The target was the DUF3368 domain-containing protein from Verrucomicrobiales.

Target sequence: MERPLIISNTTPLINFAEIGRMDVLEALFGSITIPPAVVDELAAKAGLFPHAAQVPSLTGISLMAPADRLLVSGFAGRVHPGEAECLALAMEHPGSLLLLDDLAARELAASNSLLFTGTLGCLVQARQQSIIPAIKPLLQELRTKSRFWISAALEDRVLRDAGEL

Starting minibinder sequence: QDDDDDSDFENLEFFEIEGLTLFLFVNKKSGKYKVALELYVARVATVSKEQAKKFVELAKKLERGEIEVDELLDFFDRVKQ

Computed backbone of the complex, before any changes:
């Protein structure tokens, strides 16, 4: 039984890279696949997020281009280029897991019956697997070192579910 | 009759309730529905019209505080059987 691909968009990678915790993603997933458009987006955001450009060269990061450019084109214009390539790649690899934070991308993933989670889901899973001892400190770092934000109500639910309240 | 493409599902309703994201889609060609719930990880199921009505009923009850999210999670367990 082959392991399903873990395909990540730009935003979750920036979030973990900016808090110095790409190790959490590696421990969760082993290998993460990113399409060329995500590599381009990481490079473009290096001025705002100093650790973004290094992500493609990290251990555990693999590049894979979607083969079907018509699938990519079908998503383009509705989502960012990195998201379009991630969605297309997931369509080509049944059972893959997408890492997505943007609502438009999550809506398209849902409408296509694709599996997905986001930055917060990764933290919850890492806590559940004892990869991290607590979620709260990482949420605090995300708020200050990246542009990640969640409502107080969502933060309260996450922490309560994890037994950290 | 074999036009039941995932790309033919259109967003019909969207709910956001205390960090939960809920979607309802319809494929007007096939008459099938998709329901999705995201709480940290997404759950998606293709369902009948009657199951979609039940999903909407549960979503509205949750929005009003009449039930807990567990009932929506149980819904997904039942429809995936």

All structures and binding effects described here were predicted by computation, and none was measured.

## Variant 1: E38R

E38R was expected to reduce affinity sharply. In the starting design, Glu38 on the binder's third strand lay against the target's Phe116 and formed a salt bridge with its Arg106. With arginine there, the binder could no longer be placed reliably on the target, plausibly because two positive charges now faced each other. The starting design remained the parent.

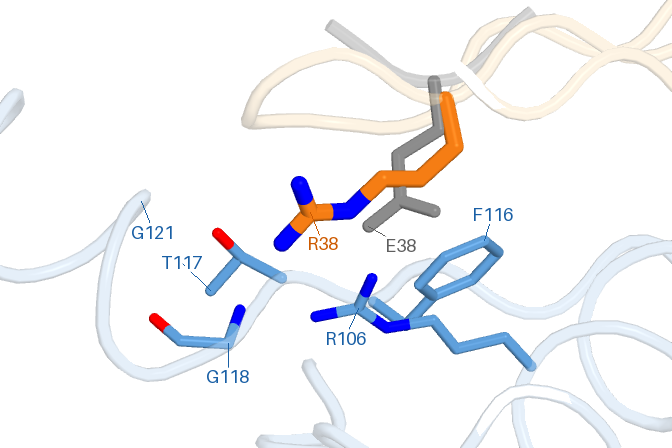
E38R, with the old side chain in gray, the new one in orange, and target residues including Arg106, Phe116 and Thr117 in blue. Each close-up shows one of several predicted models, with close polar atoms joined by dashes; the discussion ignores those that don't recur across predictions.

## Variant 2: S7M/D70E

The S7M/D70E variant was predicted to bind better and became the parent. In the binder's first helix, Ser7 had grazed target Asn112, and Met7 also brushed target Leu71. In the third helix, Asp70 had made no steady contact, whereas the longer Glu70 formed a salt bridge with target Arg157. Extra reach may have helped at either site, but the substitutions were not tested separately.

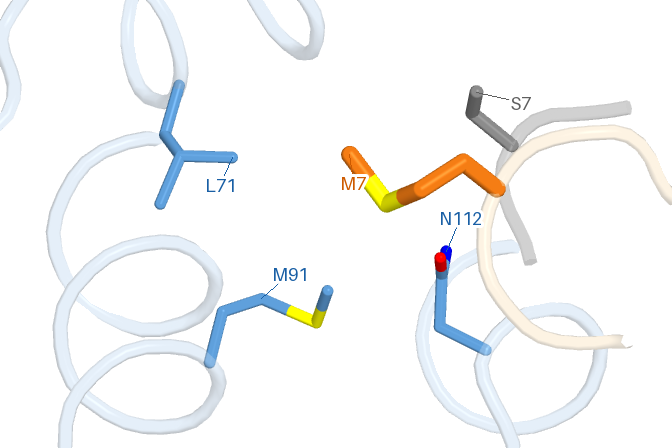
S7M beside target residues Leu71, Met91 and Asn112.

## Variant 3: D6S/Y40F

For D6S/Y40F, the predicted effect was strongly negative, and no dependable binding pose emerged. The parent's Tyr40, a loop residue, rested against target Leu120, Val124 and Val158, hydrogen-bonded to target Asp161, and used its backbone to bond to target Thr117. Phenylalanine kept the ring but lacked the hydroxyl, suggesting that the Asp161 bond mattered. Binder Asp6 had only skimmed target Ser111 and Asn112, although its replacement could also have contributed.

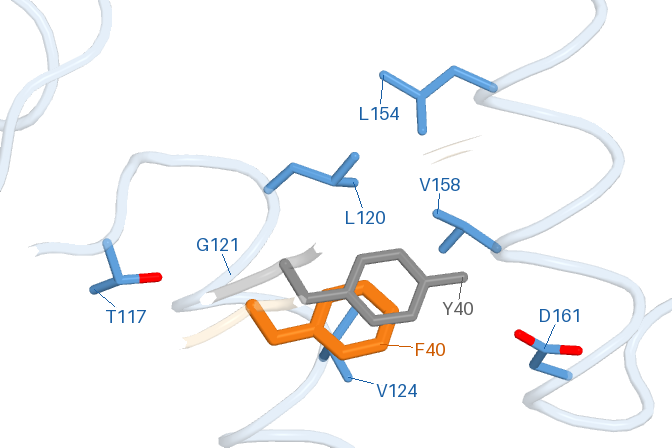
Y40F among target residues Thr117, Leu120, Val124, Val158 and Asp161.

## Variant 4: E38M

E38M was expected to enhance affinity and was carried forward. Met38 gave up the salt bridge to target Arg106 but still lay against that residue and Phe116, and it reached Thr117 as well. Nearby, binder Tyr40 gained a hydrogen bond to the backbone of target Val158. Taken with E38R, this suggested that nonpolar packing could more than replace the charge pair, while a positive charge was poorly tolerated.

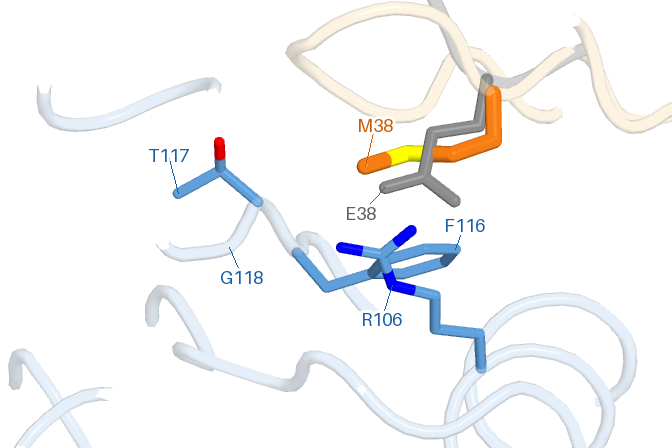
E38M with target residues Arg106, Phe116 and Thr117.

## Variant 5: L39M/Y40M

L39M/Y40M was expected to be a much weaker binder than the new parent. Within the binder's loop, Leu39 had leaned on target Arg157, and Tyr40 had combined nonpolar packing with hydrogen bonding. Methionine offered neither a flat ring nor a hydroxyl, which may explain why no convincing complex was found, though the share due to L39M was unknown.

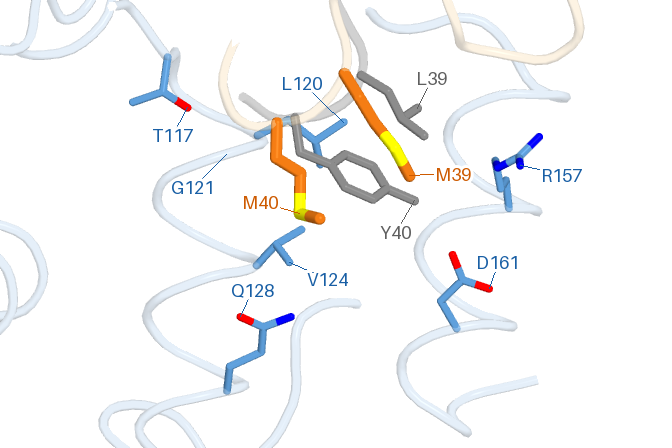
L39M/Y40M near target residues Leu120, Val124, Arg157 and Asp161.

## Variant 6: M7Y

M7Y was predicted to leave binding about the same. In the current parent, Met7 sat against target Gly74 and Phe75, while Tyr7 met target Leu71 and Met91 instead. One largely nonpolar contact patch seemed to have been traded for another of similar value. The parent kept Met7.

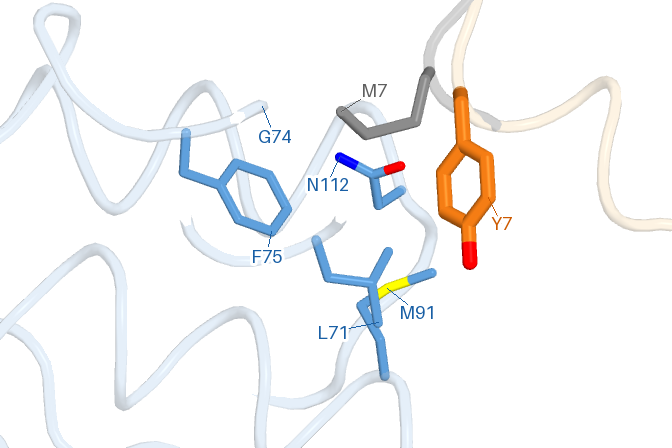
M7Y with target residues Leu71, Gly74, Phe75 and Met91.

## Variant 7: T21V/Y40M/A42L

T21V/Y40M/A42L was predicted to bind far worse, and its position on the target was uncertain. Binder Thr21, on the second strand, had only brushed target Leu103. Binder Ala42, in the loop, had nestled against target Phe116, with a hydrogen bond joining their backbones. A bulkier leucine might have crowded that pairing, but Tyr40 was removed again too, so the cause could not be assigned.

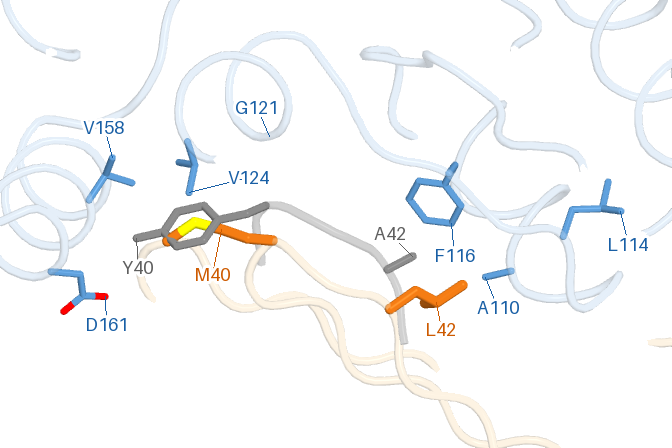
Y40M/A42L beside target residues Phe116, Val124, Val158 and Asp161.

## Variant 8: M7L/F25Y/A36F

The predicted effect of M7L/F25Y/A36F was strongly negative. Phe25, on the binder's second strand, had covered Glu107, Ala110 and Ser111 of a target helix, and Ala36 on the binder's third strand had just reached Ala110. Both side chains grew, possibly overfilling the space between sheet and helix, while M7L altered the residue facing target Gly74 and Phe75. Without a trustworthy pose, crowding remained only a guess.

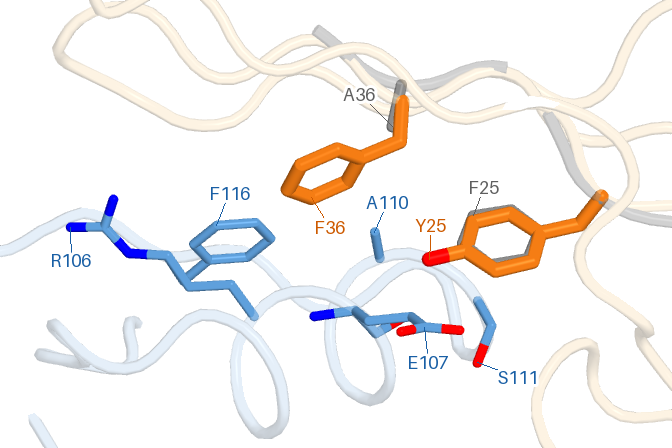
F25Y/A36F overlaid on the parent's pose, with target residues Glu107, Ala110, Ser111 and Phe116.

## Variant 9: F23M

F23M was expected to reduce affinity greatly. On the binder's second strand, Phe23 had spanned target Leu103 and Glu107, but Met23 retained only Glu107. The losses spread: binder Met38 left target Thr117, and binder Tyr40 and Ala42 lost their hydrogen bonds to the backbones of target Val158 and Phe116, respectively. A broad, rigid ring here apparently helped seat the neighboring strand and loop.

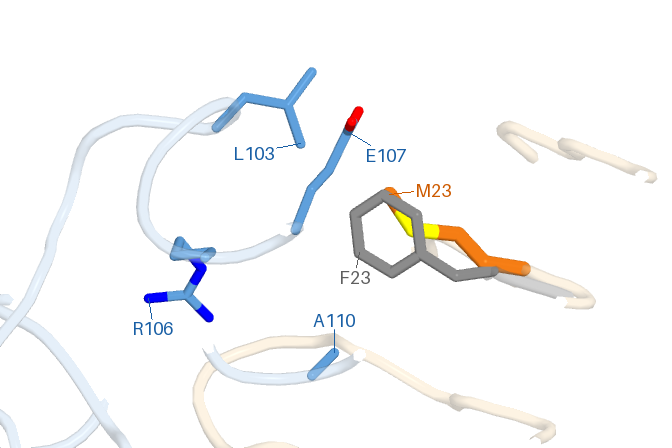
F23M facing target residues Leu103, Arg106, Glu107 and Ala110.

## Variant 10: F25M

With F25M, the design was expected to be a far weaker binder. The ring that had lain across target Glu107, Ala110 and Ser111 was gone, and no reliable bound arrangement remained. Because methionine is also nonpolar, this single substitution suggested that the site needed the shape of phenylalanine as well as its hydrophobicity.

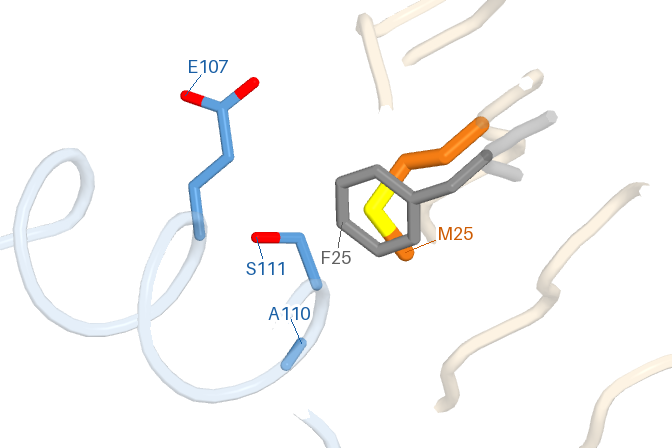
F25M against target residues Glu107, Ala110 and Ser111.

## Variant 11: K34A

The K34A variant was predicted to bind much worse. From the binder's third strand, Lys34 had hydrogen-bonded to target Ser113 and to the backbone of target Ser111, near the end of a helix. Helix ends often expose carbonyl oxygens that suit a lysine's amino group. Alanine could supply no such bonds, a likely reason that the binder lacked a well-defined pose.

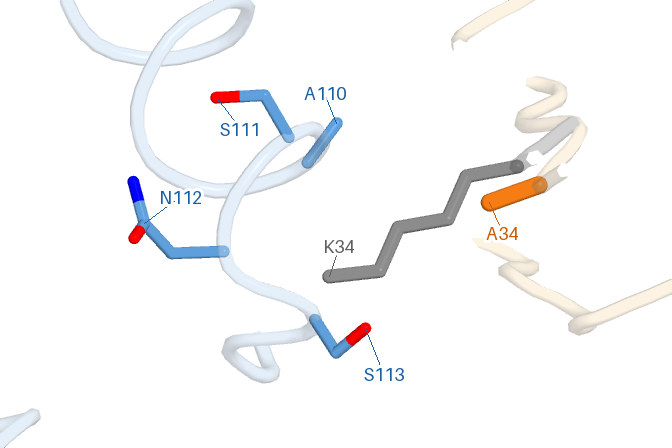
K34A near target residues Ser111, Asn112 and Ser113.

## Variant 12: N11A/G19L/F25L

N11A/G19L/F25L had a large negative predicted effect and yielded no credible complex. Asn11, on the binder's first strand, had touched and hydrogen-bonded to target Glu107, while Gly19 in a binder loop had grazed target Ser151 and Leu154. Losing the Phe25 ring could have been enough, judging by F25M, but the missing hydrogen bond or a less flexible loop might have added to the cost.

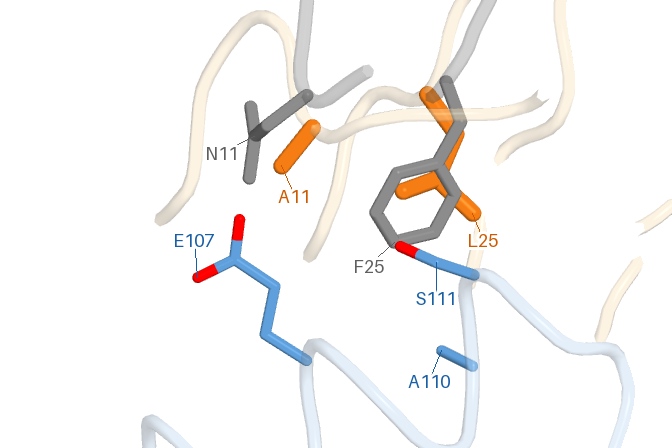
N11A/F25L with target residues Glu107, Ala110 and Ser111.

## Variant 13: D6N/K53E/V69A

D6N/K53E/V69A was expected to reduce affinity substantially. Binder Asn6 met target Asn112 as Asp6 had, and position 53 in the second helix made no steady contact before or after. In the third helix, Val69 had rested on target Arg157, which the shorter Ala69 scarcely reached. Binder Met38 also lost target Thr117, and Tyr40 lost target Leu120 and its bond to the Val158 backbone. Val69 may have braced this region, but the contacts did not single out a cause.

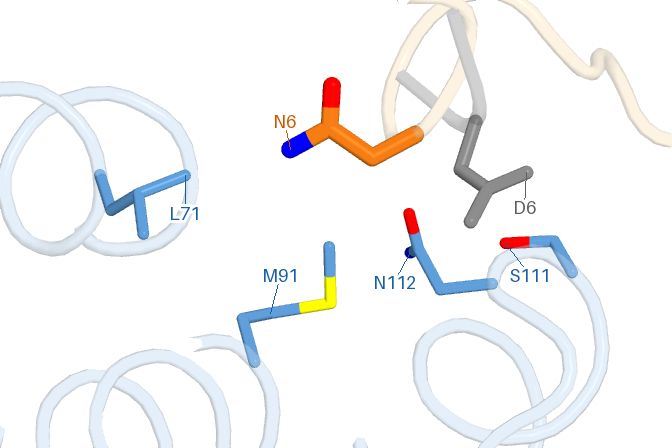
D6N beside target residues Leu71, Met91, Ser111 and Asn112.

## Variant 14: N11S/F25L

N11S/F25L was predicted to bind far worse, with no settled placement on the target. Serine can form hydrogen bonds but may have been too short to reach target Glu107 as Asn11 had. Branched leucine, meanwhile, could not present the flat face that Phe25 had laid on the target helix. As in variant 12, the two positions changed together, leaving the importance of Asn11 unresolved.

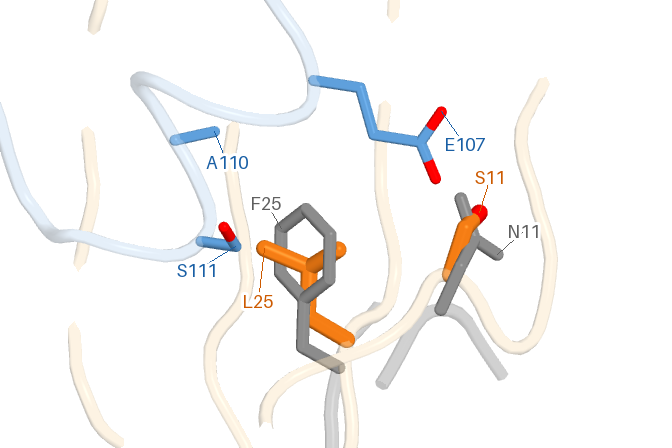
N11S/F25L facing target residues Glu107, Ala110 and Ser111.

## Variant 15: F25H

F25H was expected to make a much weaker binder. Histidine preserved a flat ring at the position facing target Glu107, Ala110 and Ser111, yet the complex could not be modelled with confidence. Its ring is smaller and more polar than that of phenylalanine. Alongside F25M, this implied that neither aromaticity nor hydrophobicity alone was sufficient.

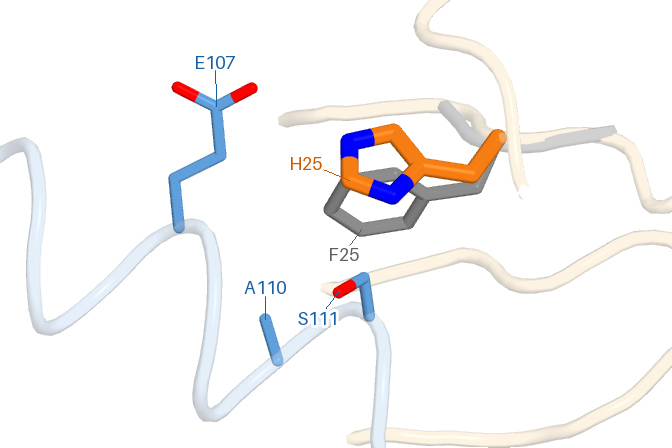
F25H overlaid on the parent's pose, with target residues Glu107, Ala110 and Ser111.

## Variant 16: D3R/F23W/V41L

D3R/F23W/V41L was expected to be a much stronger binder and became the parent. Where Phe23 had contacted target Leu103 and Glu107, Trp23 also covered Arg106, Ala110 and Phe116. Binder Arg3, in the first helix, only grazed target Met91, and loop residue Leu41 added target Leu97 to its light contacts with Phe116 and Thr117. Binder Tyr40 lost its bond to the target's Val158 backbone. The larger ring seemed the likeliest source of the gain, although F23W was never tested alone.

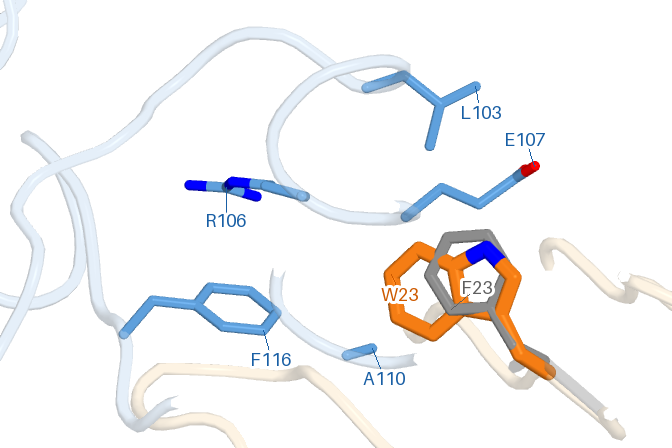
F23W among target residues Leu103, Arg106, Glu107, Ala110 and Phe116.

## Variant 17: Y40E

For Y40E, the predicted effect was strongly negative. Glu40 kept the backbone hydrogen bond to target Thr117 and still touched Val124, but it lost the packing with Leu120 and Val158 and the bond to Asp161. A carboxylate was probably a poor match for a mostly nonpolar pocket bordered by another acid, and the backbone bond did not appear to compensate.

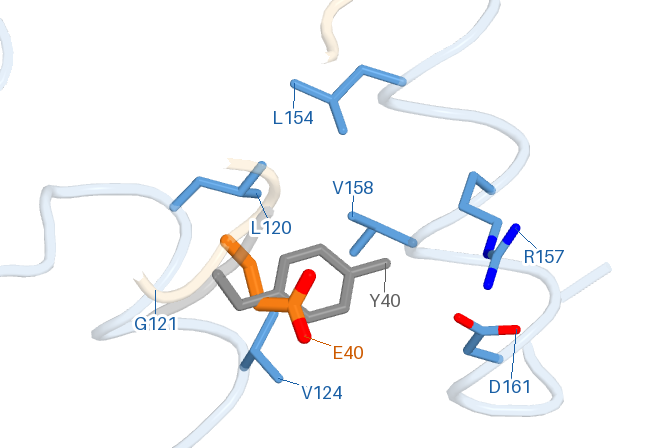
Y40E with target residues Leu120, Val124, Val158 and Asp161.

## Variant 18: F9Y/W23L/A42M

F9Y/W23L/A42M was predicted to bind much worse and had no reliable pose. Binder Phe9, in a loop, had made only glancing contact with target Ser111. The likelier problems were that Leu23 could not cover the broad surface under tryptophan and that Met42 added bulk at the backbone pairing with target Phe116. These effects could not be separated, and the parent was retained.

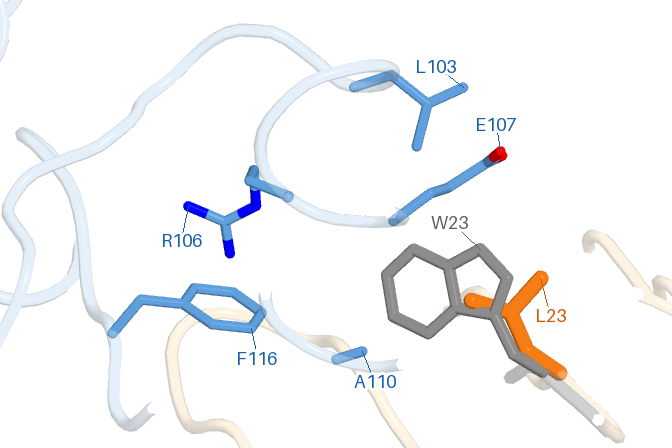
W23L facing target residues Leu103, Arg106, Glu107, Ala110 and Phe116.

## The resulting design

The best design carried D3R/S7M/F23W/E38M/V41L/D70E. It was predicted to bind far better than the starting design, with a confidently modelled interface.

Final sequence: QDRDDDMDFENLEFFEIEGLTLWLFVNKKSGKYKVALMLYLARVATVSKEQAKKFVELAKKLERGEIEVEELLDFFDRVKQ

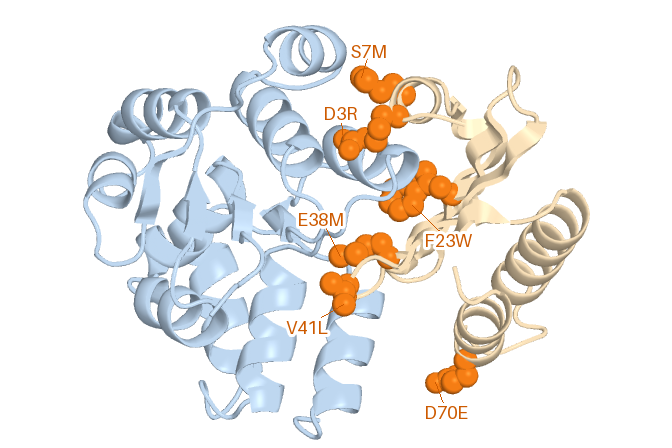
The final complex, with the target in pale blue, the binder in pale orange, and side chains that differ from the start as orange spheres.

The predictions favored a binder that laid large, hydrophobic aromatic rings along the target helix from Leu103 to Ser111, with tryptophan at position 23 and phenylalanine at 25. They also favored tyrosine at 40, offering a ring to target Leu120, Val124 and Val158 and a hydroxyl to Asp161. Lysine at 34 supplied hydrogen bonds at target Ser111 and Ser113, and neutral methionine at 38 suited target Phe116 and Thr117.

The evidence was less direct for keeping the binder's small Ala42 at the backbone pairing, Asn11 beside target Glu107 and Val69 against target Arg157, since each changed only alongside other residues. Binder position 7 accepted methionine or tyrosine, and the Glu70 salt bridge was not among the final contacts. The predictions argued against a positive charge at 38, smaller or nonaromatic side chains at 23 and 25, shortening Lys34 to alanine, and replacing Tyr40 with an acid or, less certainly, with a residue lacking its hydroxyl.